Minibinder variants against chloroplast ribosomal protein L18

The target is the chloroplastic 50S ribosomal protein L18 from Mesangiospermae.

Target sequence: MVILPTAKPGRITKVLKPYILKMHFSNKYVSAQVIHEPTATIASAASSQEKALRSSMQSTGDVAAAAKIGKILGERLLVRDIPAVSVSFKREQRYHGKVKAVVDSLIATGVKLV

Starting binder sequence: SEAGREFDRFWQVLMNIYMLADFAREGDEDAAEILSETARRADLDRRRREFERVVRDYEAEGEGAAYIAETREIFRIVMAALERRKAQ

A model of the two together, with the target as the first chain:
């Protein structure tokens, strides 16, 4: 269930949907992380700055890089038995372009949206 | 600022519904169910009033002009999606 406008997250919401996807983009890089909100810890992450990933990537900051990062993060989440995430959008982020590429690729691995 | 933080919380919810509507349109059954439940629980008249207040407060700060027109359009799209789901 998506939380309605003007409602703020409460303690119960954090317990039911504890894993939050956050995305960061720069001209050079794509980064995404999943935060376990109740403990404020990073549950999993992927970035085109990672040495192991950079050597296998033709580009590190475009839509193709975003799709690759989404796929990698999804795989990492499943390895850690995290089956679902909620998406956090920054004010400047719209569901298109690089943002869409990360989300779509992540969900395509089998991670669910909640 | 408080108006800016309130706008960010609103944007969060708004963009998630927008995304789910896109997934549902592409045939994702889980997204469609989430969207239908959201629509069933929603007080749409209250949501419209709250949107108008949040946008007005943010616009009054002067920083939000770049986002206002697009935010109104996305809100219109989201509300139409919720209204359609509520009627089902």
């Amino acid at each position: 269930m998506v939380i309605l406008p003007t409602a703020k997250p409460g303690r119960i919401t954090k317990v039911l949907k504890p894993y939050i996807l956050k995305m960061h983009f720069s001209n050079k890089y794509v980064s995404a992380q999943v935060i376990h909100e109740p403990t404020a810890t990073i549950a999993s992450a992927a970035s085109s700055q990672e040495k192991a990933l950079r050597s296998s990537m033709q580009s590190t900051g475009d839509v193709a890089a975003a799709a690759k990062i989404g796929k990698i993060l999804g795989e990492r989440l499943l390895v850690r038995d995290i089956p679902a995430v909620s998406v956090s959008f920054k004010r400047e982020q719209r569901y298109h372009g690089k943002v869409k590429a990360v989300v779509d690729s992540l969900i395509a691995t089998g991670v669910k949206l909640v | 600022s408080e108006a800016g933080r309130e706008f960010d919380r609103f944007w969060q919810v708004l963009m998630n519904i927008y995304m789910l509507a896109d997934f549902a349109r592409e045939g994702d059954e889980d997204a469609a169910e989430i969207l239908s439940e959201t629509a069933r629980r929603a007080d749409l008249d209250r949501r419209r009033r709250e949107f108008e207040r949040v946008v007005r407060d943010y616009e009054a700060e002067g920083e939000g002009a770049a986002y206002i027109a697009e935010t109104r359009e996305i809100f219109r799209i989201v509300m139409a999606a919720l209204e359609r789901r509520k009627a089902q």

Nothing here is measured in an experiment: all structures and effects on binding are computational predictions.

The first mutant carries F23S, with the starting binder as its parent. Phe23, in binder helix 1, lies against target Tyr95, Val103, Ile107 and Leu113. The mutant underperforms in silico and is set aside. Ser23 only grazes target Tyr95, and the binder shifts: its Val13 leaves target Ile3 and Leu4, while its Glu26 pairs with target Lys100 but also nears the like-charged Asp104. Serine is probably too small and polar to cover this hydrophobic patch.

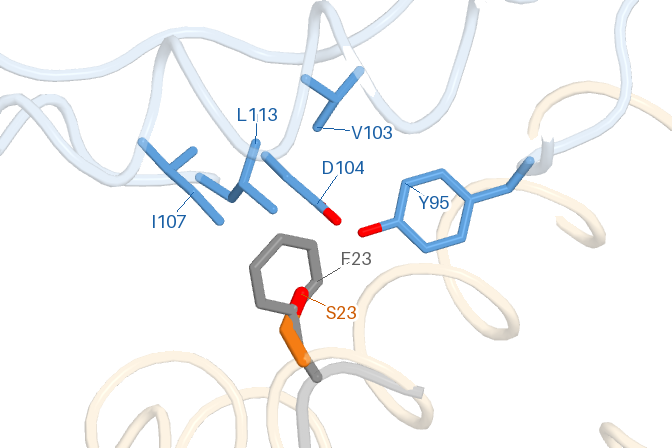
F23S, with the old side chain in gray, the new one in orange, and target Tyr95, Val103, Asp104, Ile107 and Leu113 in blue. The close-ups each come from a single predicted structure, whose polar contacts are dashed; only those that persist from model to model count as bonds in the text.

R47M changes an arginine in binder helix 3 that rests on target Leu4. Predicted affinity is far lower than the parent's, so Arg47 stays. The mutant has no reliable placement on the target. Methionine could in principle pack against leucine too, so that contact does not explain the loss.

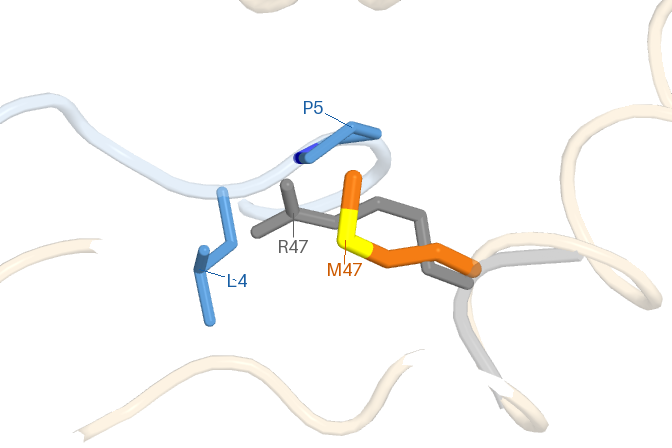
R47M laid onto the parent's pose, beside target Leu4 and Pro5.

In helix 1, Q12I replaces a glutamine that touches target Ser88 and Phe89 and hydrogen-bonds to the Phe89 backbone. The swap is predicted to be very damaging and is dropped. No dependable model of the complex emerges. An isoleucine side chain cannot form hydrogen bonds, which may leave this stretch of target backbone without a polar partner.

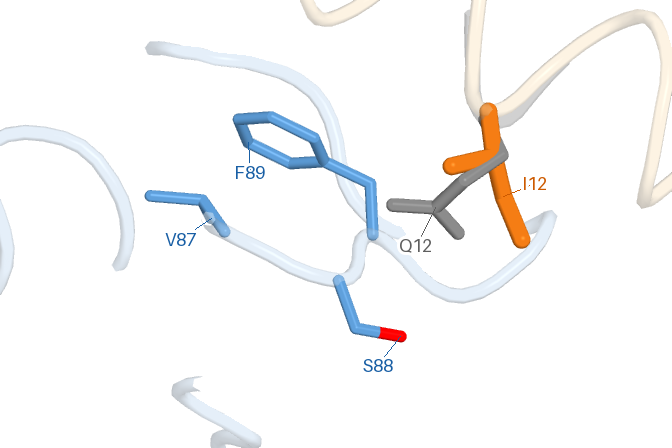
Q12I overlaid on the parent's pose, with target Val87, Ser88 and Phe89.

Y18F removes the hydroxyl from a helix 1 tyrosine that leans on target Tyr95. The predicted effect is strongly negative, and the parent keeps Tyr18. Where the mutant sits is uncertain. The hydroxyl appears to matter, although the parent's contacts do not show why.

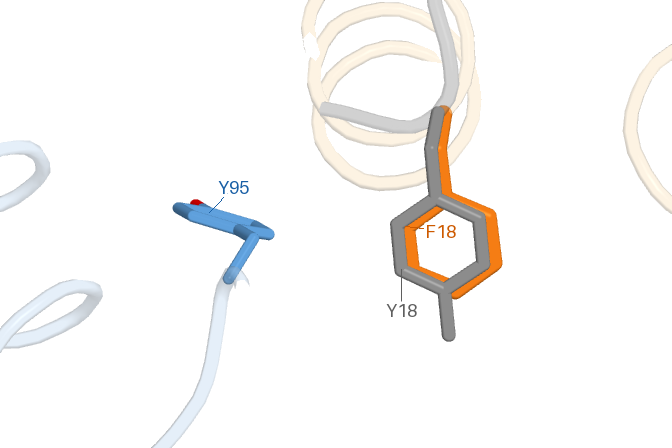
Y18F next to target Tyr95.

One helical turn along, D22M alters an aspartate that also contacts target Tyr95. This swap is predicted to be harmful and is not kept. Met22 still meets the same ring, so the contacts offer little explanation. A short polar side chain may suit this spot, near target Lys100, better than a long hydrophobic one.

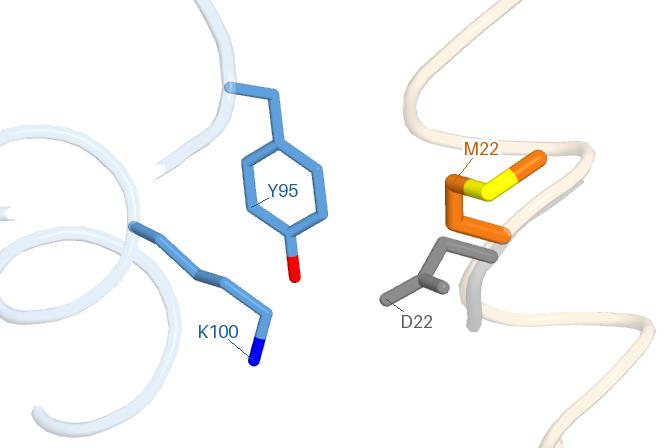
D22M with target Tyr95 and Lys100.

E50R reverses the charge of a helix 3 residue that just brushes target Pro5 and Thr6. Predicted affinity is about the same, and the parent is retained. Arg50 finds no lasting partner on the target. The binder shifts, with its Asp22 gaining a hydrogen bond to target Tyr95 and its Val13 losing target Ile3 and Leu4. Position 50 seems too peripheral for its charge to matter much.

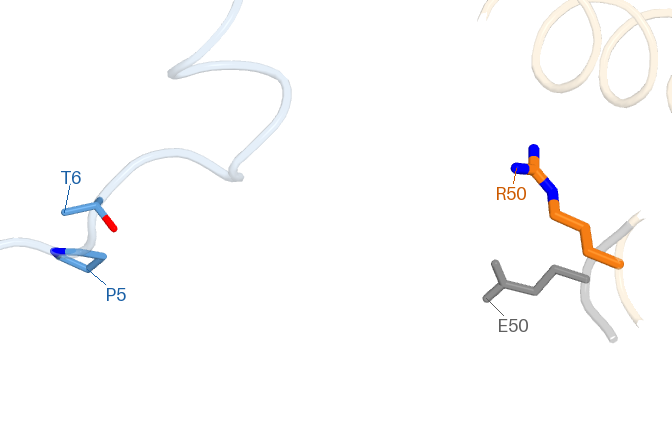
E50R near target Pro5 and Thr6.

D8R reverses a charge in helix 1, where binder Asp8 forms a salt bridge with target Arg91. In silico the mutant underperforms by a wide margin, so Asp8 remains. No convincing bound arrangement is found. The likely cause is that an attractive pair gives way to arginine facing arginine.

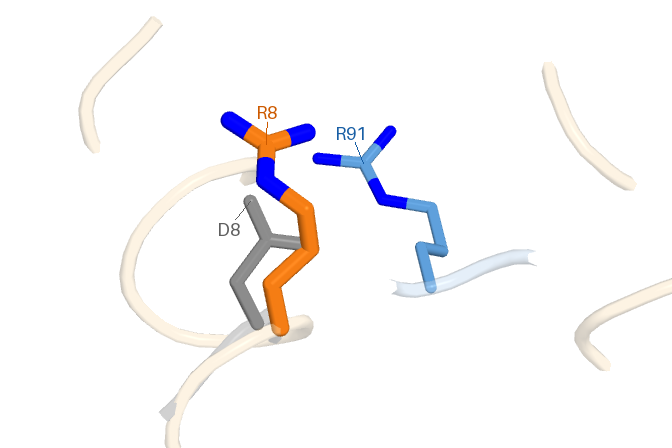
D8R placed on the parent's pose, opposite target Arg91.

Q12D puts a shorter, acidic side chain in place of the helix 1 glutamine that contacts target Ser88 and Phe89 and bonds to the latter's backbone. The mutant greatly outperforms the parent in silico and takes its place. Asp12 keeps the Ser88 contact and the backbone hydrogen bond. It no longer packs against target Phe89, but binder Trp11 now does. A compact carboxylate may be a better acceptor for the backbone NH while leaving room for its neighbor, a reading consistent with isoleucine's poor result here.

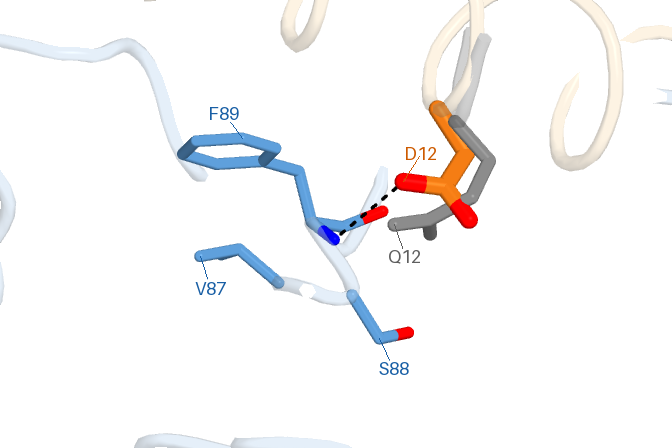
Q12D alongside target Val87, Ser88 and Phe89.

On the Q12D parent, G4Y adds an aromatic side chain early in helix 1, where the backbone of binder Gly4 hydrogen-bonds to target Arg91. The swap is predicted to be highly harmful and is discarded. The complex cannot be modelled with confidence. A tyrosine plausibly crowds the space that target Arg91 uses to approach the helix.

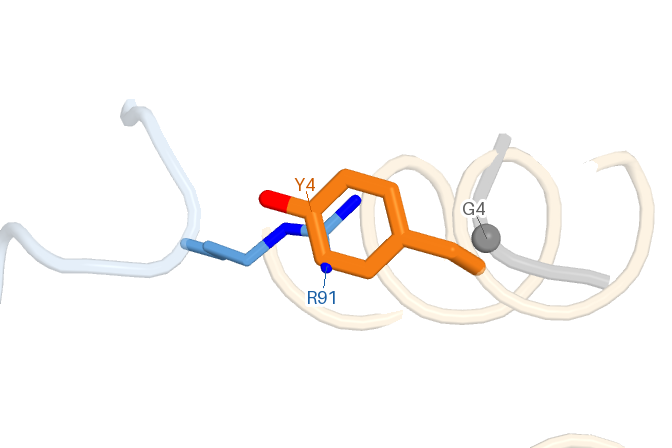
G4Y superimposed on the parent's pose, with target Arg91.

M19H changes a helix 1 methionine nestled among target Val87, Phe89, Tyr95 and Leu113. Predicted affinity is much lower, and Met19 stays. The mutant settles into no trustworthy pose. This largely nonpolar pocket probably suits a flexible hydrophobic chain better than a rigid, polar imidazole, whose nitrogens need hydrogen-bond partners when buried.

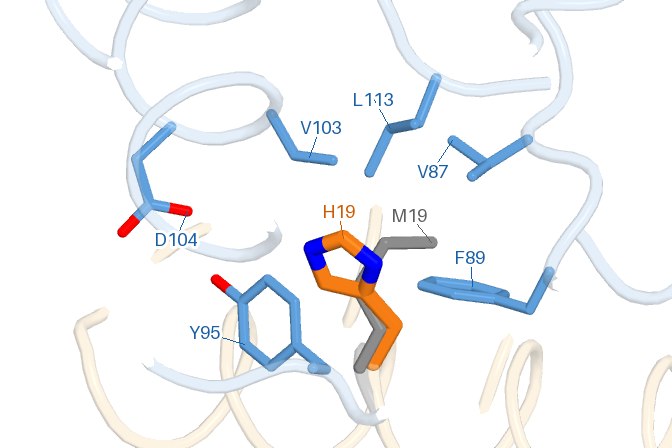
M19H laid onto the parent's pose, among target Val87, Phe89, Tyr95, Val103, Asp104 and Leu113.

D8Q substitutes a neutral amide for the binder aspartate that pairs with target Arg91. The predicted effect is large and negative, leaving the parent unchanged. There is no reliable pose to inspect. Since glutamine brings no charge repulsion, the result suggests that the salt bridge itself matters, though the extra length could contribute.

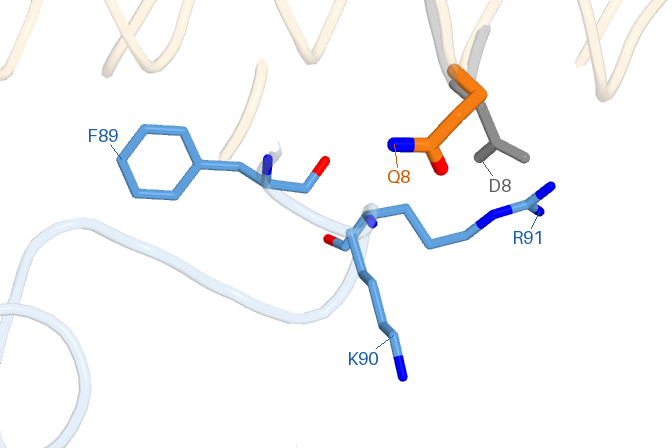
D8Q overlaid on the parent's pose, near target Phe89, Lys90 and Arg91.

Y58F takes the hydroxyl off a helix 3 tyrosine that both lies against target Arg91 and hydrogen-bonds to it. The swap is predicted to be helpful, and the parent becomes Q12D/Y58F. Phe58 keeps the packing without the hydrogen bond, and binder Glu63 gains a salt bridge to target Arg91. Removing the hydroxyl may free the arginine to trade a neutral partner for a charged one.

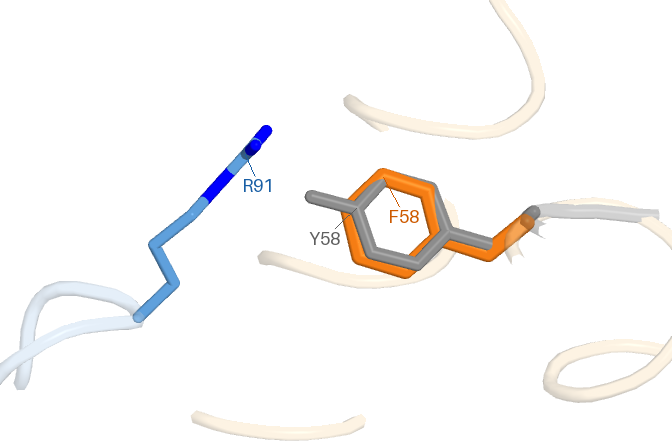
Y58F beside target Arg91.

W11E replaces the helix 1 tryptophan that contacts target Phe89, Arg91 and Arg94 and hydrogen-bonds to the backbone of Lys90 and Gln93 in the same loop. This mutant underperforms badly in silico and is not carried forward. Glu11 forms a salt bridge with target Arg94, but the backbone bonds disappear and the binder moves. Binder Phe7, Asn16 and Asp22 lose their respective contacts with target Arg91, Phe89 and Lys100, while binder Asn16, Leu20 and Asp30 settle against target Val87, Leu113 and Lys112. Complementing the loop's positive charge apparently cannot make up for losing a hydrogen-bond donor to its carbonyls.

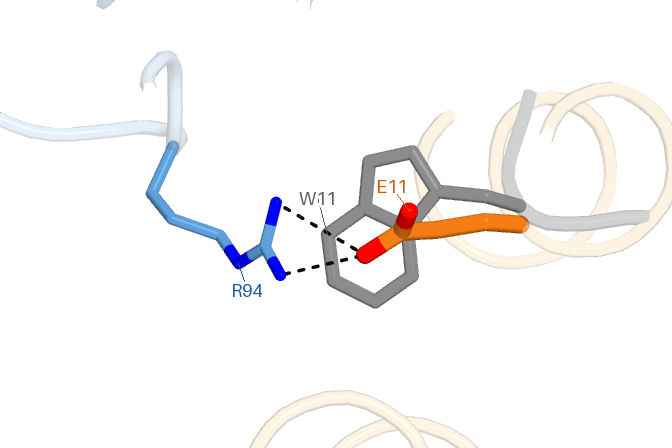
W11E with target Arg94, the parent binder laid onto the mutant's pose.

D22N neutralizes binder Asp22, which in the current parent touches target Tyr95 and forms a salt bridge with target Lys100. The swap is predicted to be tolerated, with no real gain, so Asp22 is kept. Asn22 holds the tyrosine contact but loses the salt bridge, and binder Asp8 picks up packing against target Arg91. Taken with D22M, this suggests that small size and polarity count for more here than charge.

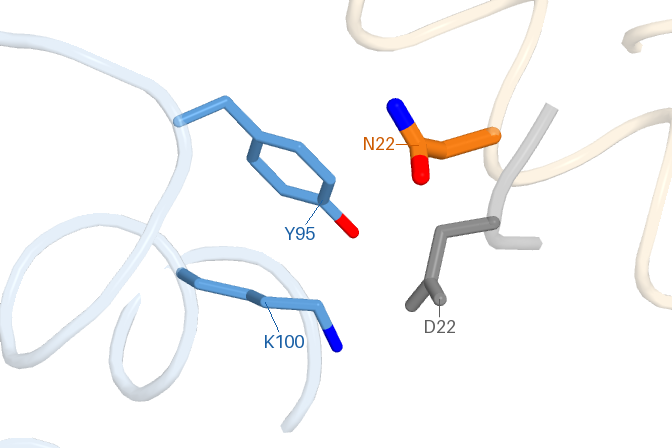
D22N near target Tyr95 and Lys100.

F23W enlarges the helix 1 ring that now covers target Tyr95, Val103, Asp104, Ile107 and Leu113. Predicted affinity is lower, and Phe23 remains. Trp23 hydrogen-bonds to target Tyr95 and packs only against that residue and Ile107. A salt bridge between binder Asp30 and target Lys112 is also lost. The patch seems to fit phenylalanine closely, with serine too small to cover it and tryptophan too bulky to seat well.

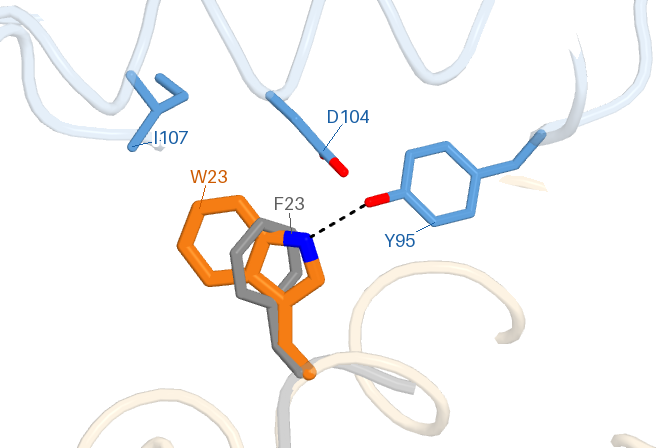
F23W with target Tyr95, Asp104 and Ile107, the parent binder laid onto the mutant's pose.

D8T puts a short, neutral, branched residue where binder Asp8 pairs with target Arg91. It is predicted to be severely damaging and is rejected. The binder's position on the target is left unresolved. Arginine, glutamine and threonine differ in shape but all lack a negative charge, which points to the salt bridge as the feature that matters.

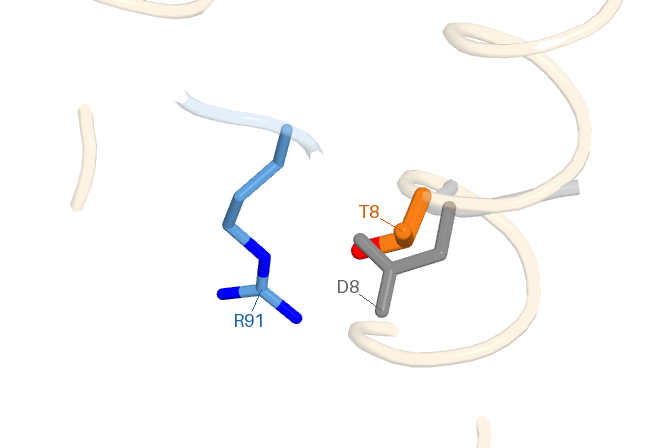
D8T superimposed on the parent's pose, with target Arg91.

W11R exchanges the binder tryptophan that sits against target Phe89, Arg91 and Arg94 and bonds to the backbone of target Lys90 and Gln93. Predicted affinity is higher, making W11R/Q12D/Y58F the parent. Arg11 preserves the backbone hydrogen bonds without the ring's packing. Binder Asp12 gains a hydrogen bond to target Ser88, and binder Asp8 and Asn16 gain packing against target Arg91 and Val87, respectively. Binder Phe7, Asn16 and Asp22 lose the same contacts as in W11E. Arginine and tryptophan both carry NH donors far from the helix, and reaching the loop's carbonyls seems to matter more than aromatic bulk or nearby positive charge.

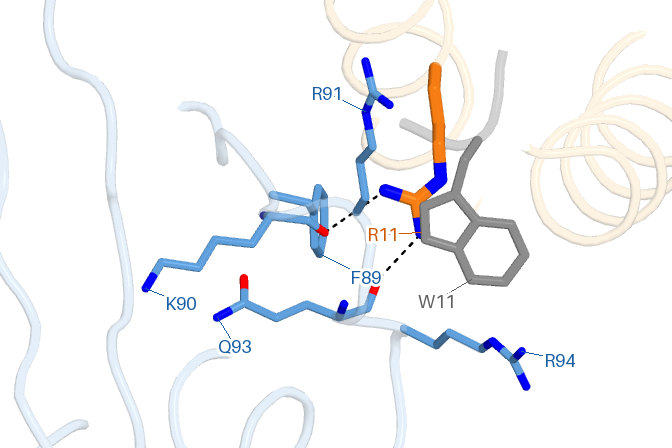
W11R against target Phe89, Lys90, Arg91, Gln93 and Arg94.

R11S shortens that binder arginine, which hydrogen-bonds to the backbone of target Lys90 and Gln93. The predicted effect is sharply negative, so Arg11 stays. Ser11 bonds to target Arg94 instead. Serine can donate a hydrogen bond, but it is presumably too short to reach the carbonyls that tryptophan and arginine engage.

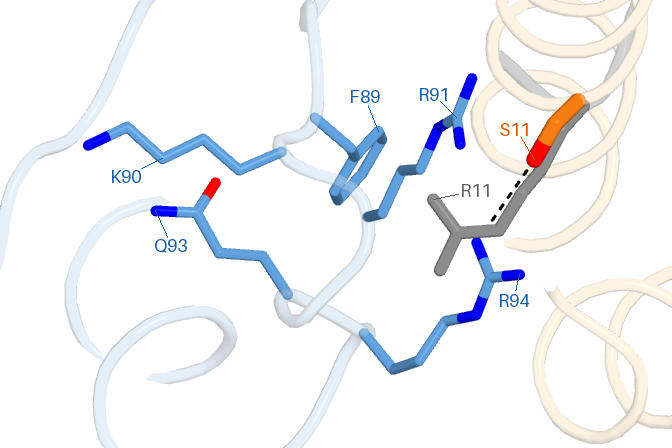
R11S with target Phe89, Lys90, Arg91, Gln93 and Arg94.

The best design of the series is W11R/Q12D/Y58F. It far outperforms the starting binder in silico, and its interface is modelled with confidence.

Final binder sequence: SEAGREFDRFRDVLMNIYMLADFAREGDEDAAEILSETARRADLDRRRREFERVVRDFEAEGEGAAYIAETREIFRIVMAALERRKAQ

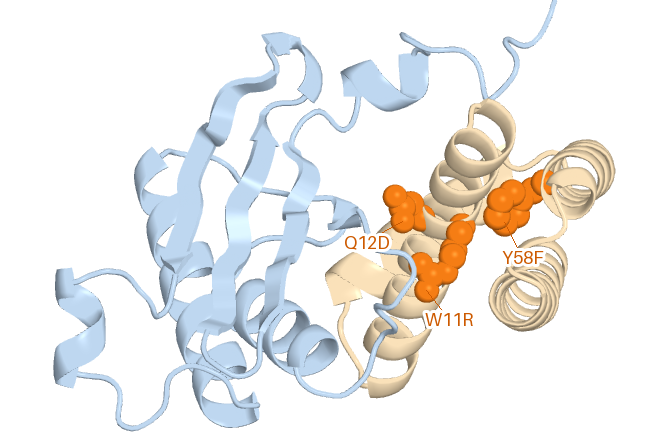
The whole final complex, with the target in pale blue, the binder in pale orange and the side chains that differ from the start as orange spheres.

For this target, the predictions favor a binder whose helix 1 makes polar contacts at one end and hydrophobic contacts at the other. At the polar end, binder position 8 calls for an aspartate facing target Arg91. Position 11 does best with a long hydrogen-bond donor, arginine ahead of tryptophan, for the backbone of target Lys90 and Gln93. Position 12 favors aspartate, which bonds to target Ser88 and the Phe89 backbone and gives the largest predicted gain. Binder Asn16 continues the pattern by bonding to the backbone of target Val87. Outside helix 1, phenylalanine is preferred to tyrosine at position 58, and binder Tyr67 and Glu70 meet target Arg91 and Arg94, although these two, like Asn16, are not varied.

At the hydrophobic end, the predictions favor binder Met19 and Phe23 over the surface formed by target Val87, Phe89, Val103, Ile107 and Leu113. Around target Tyr95 they favor binder Tyr18 and a small polar residue at position 22, alongside the unvaried Met15. They argue against removing the acid at binder position 8, placing a short or acidic residue at 11, putting a branched hydrophobic residue at 12 or a polar ring at 19, and shrinking or enlarging Phe23. They also favor keeping bulk away from binder position 4 and, for reasons the contacts leave unclear, retaining the binder's Arg47 and the hydroxyl of its Tyr18.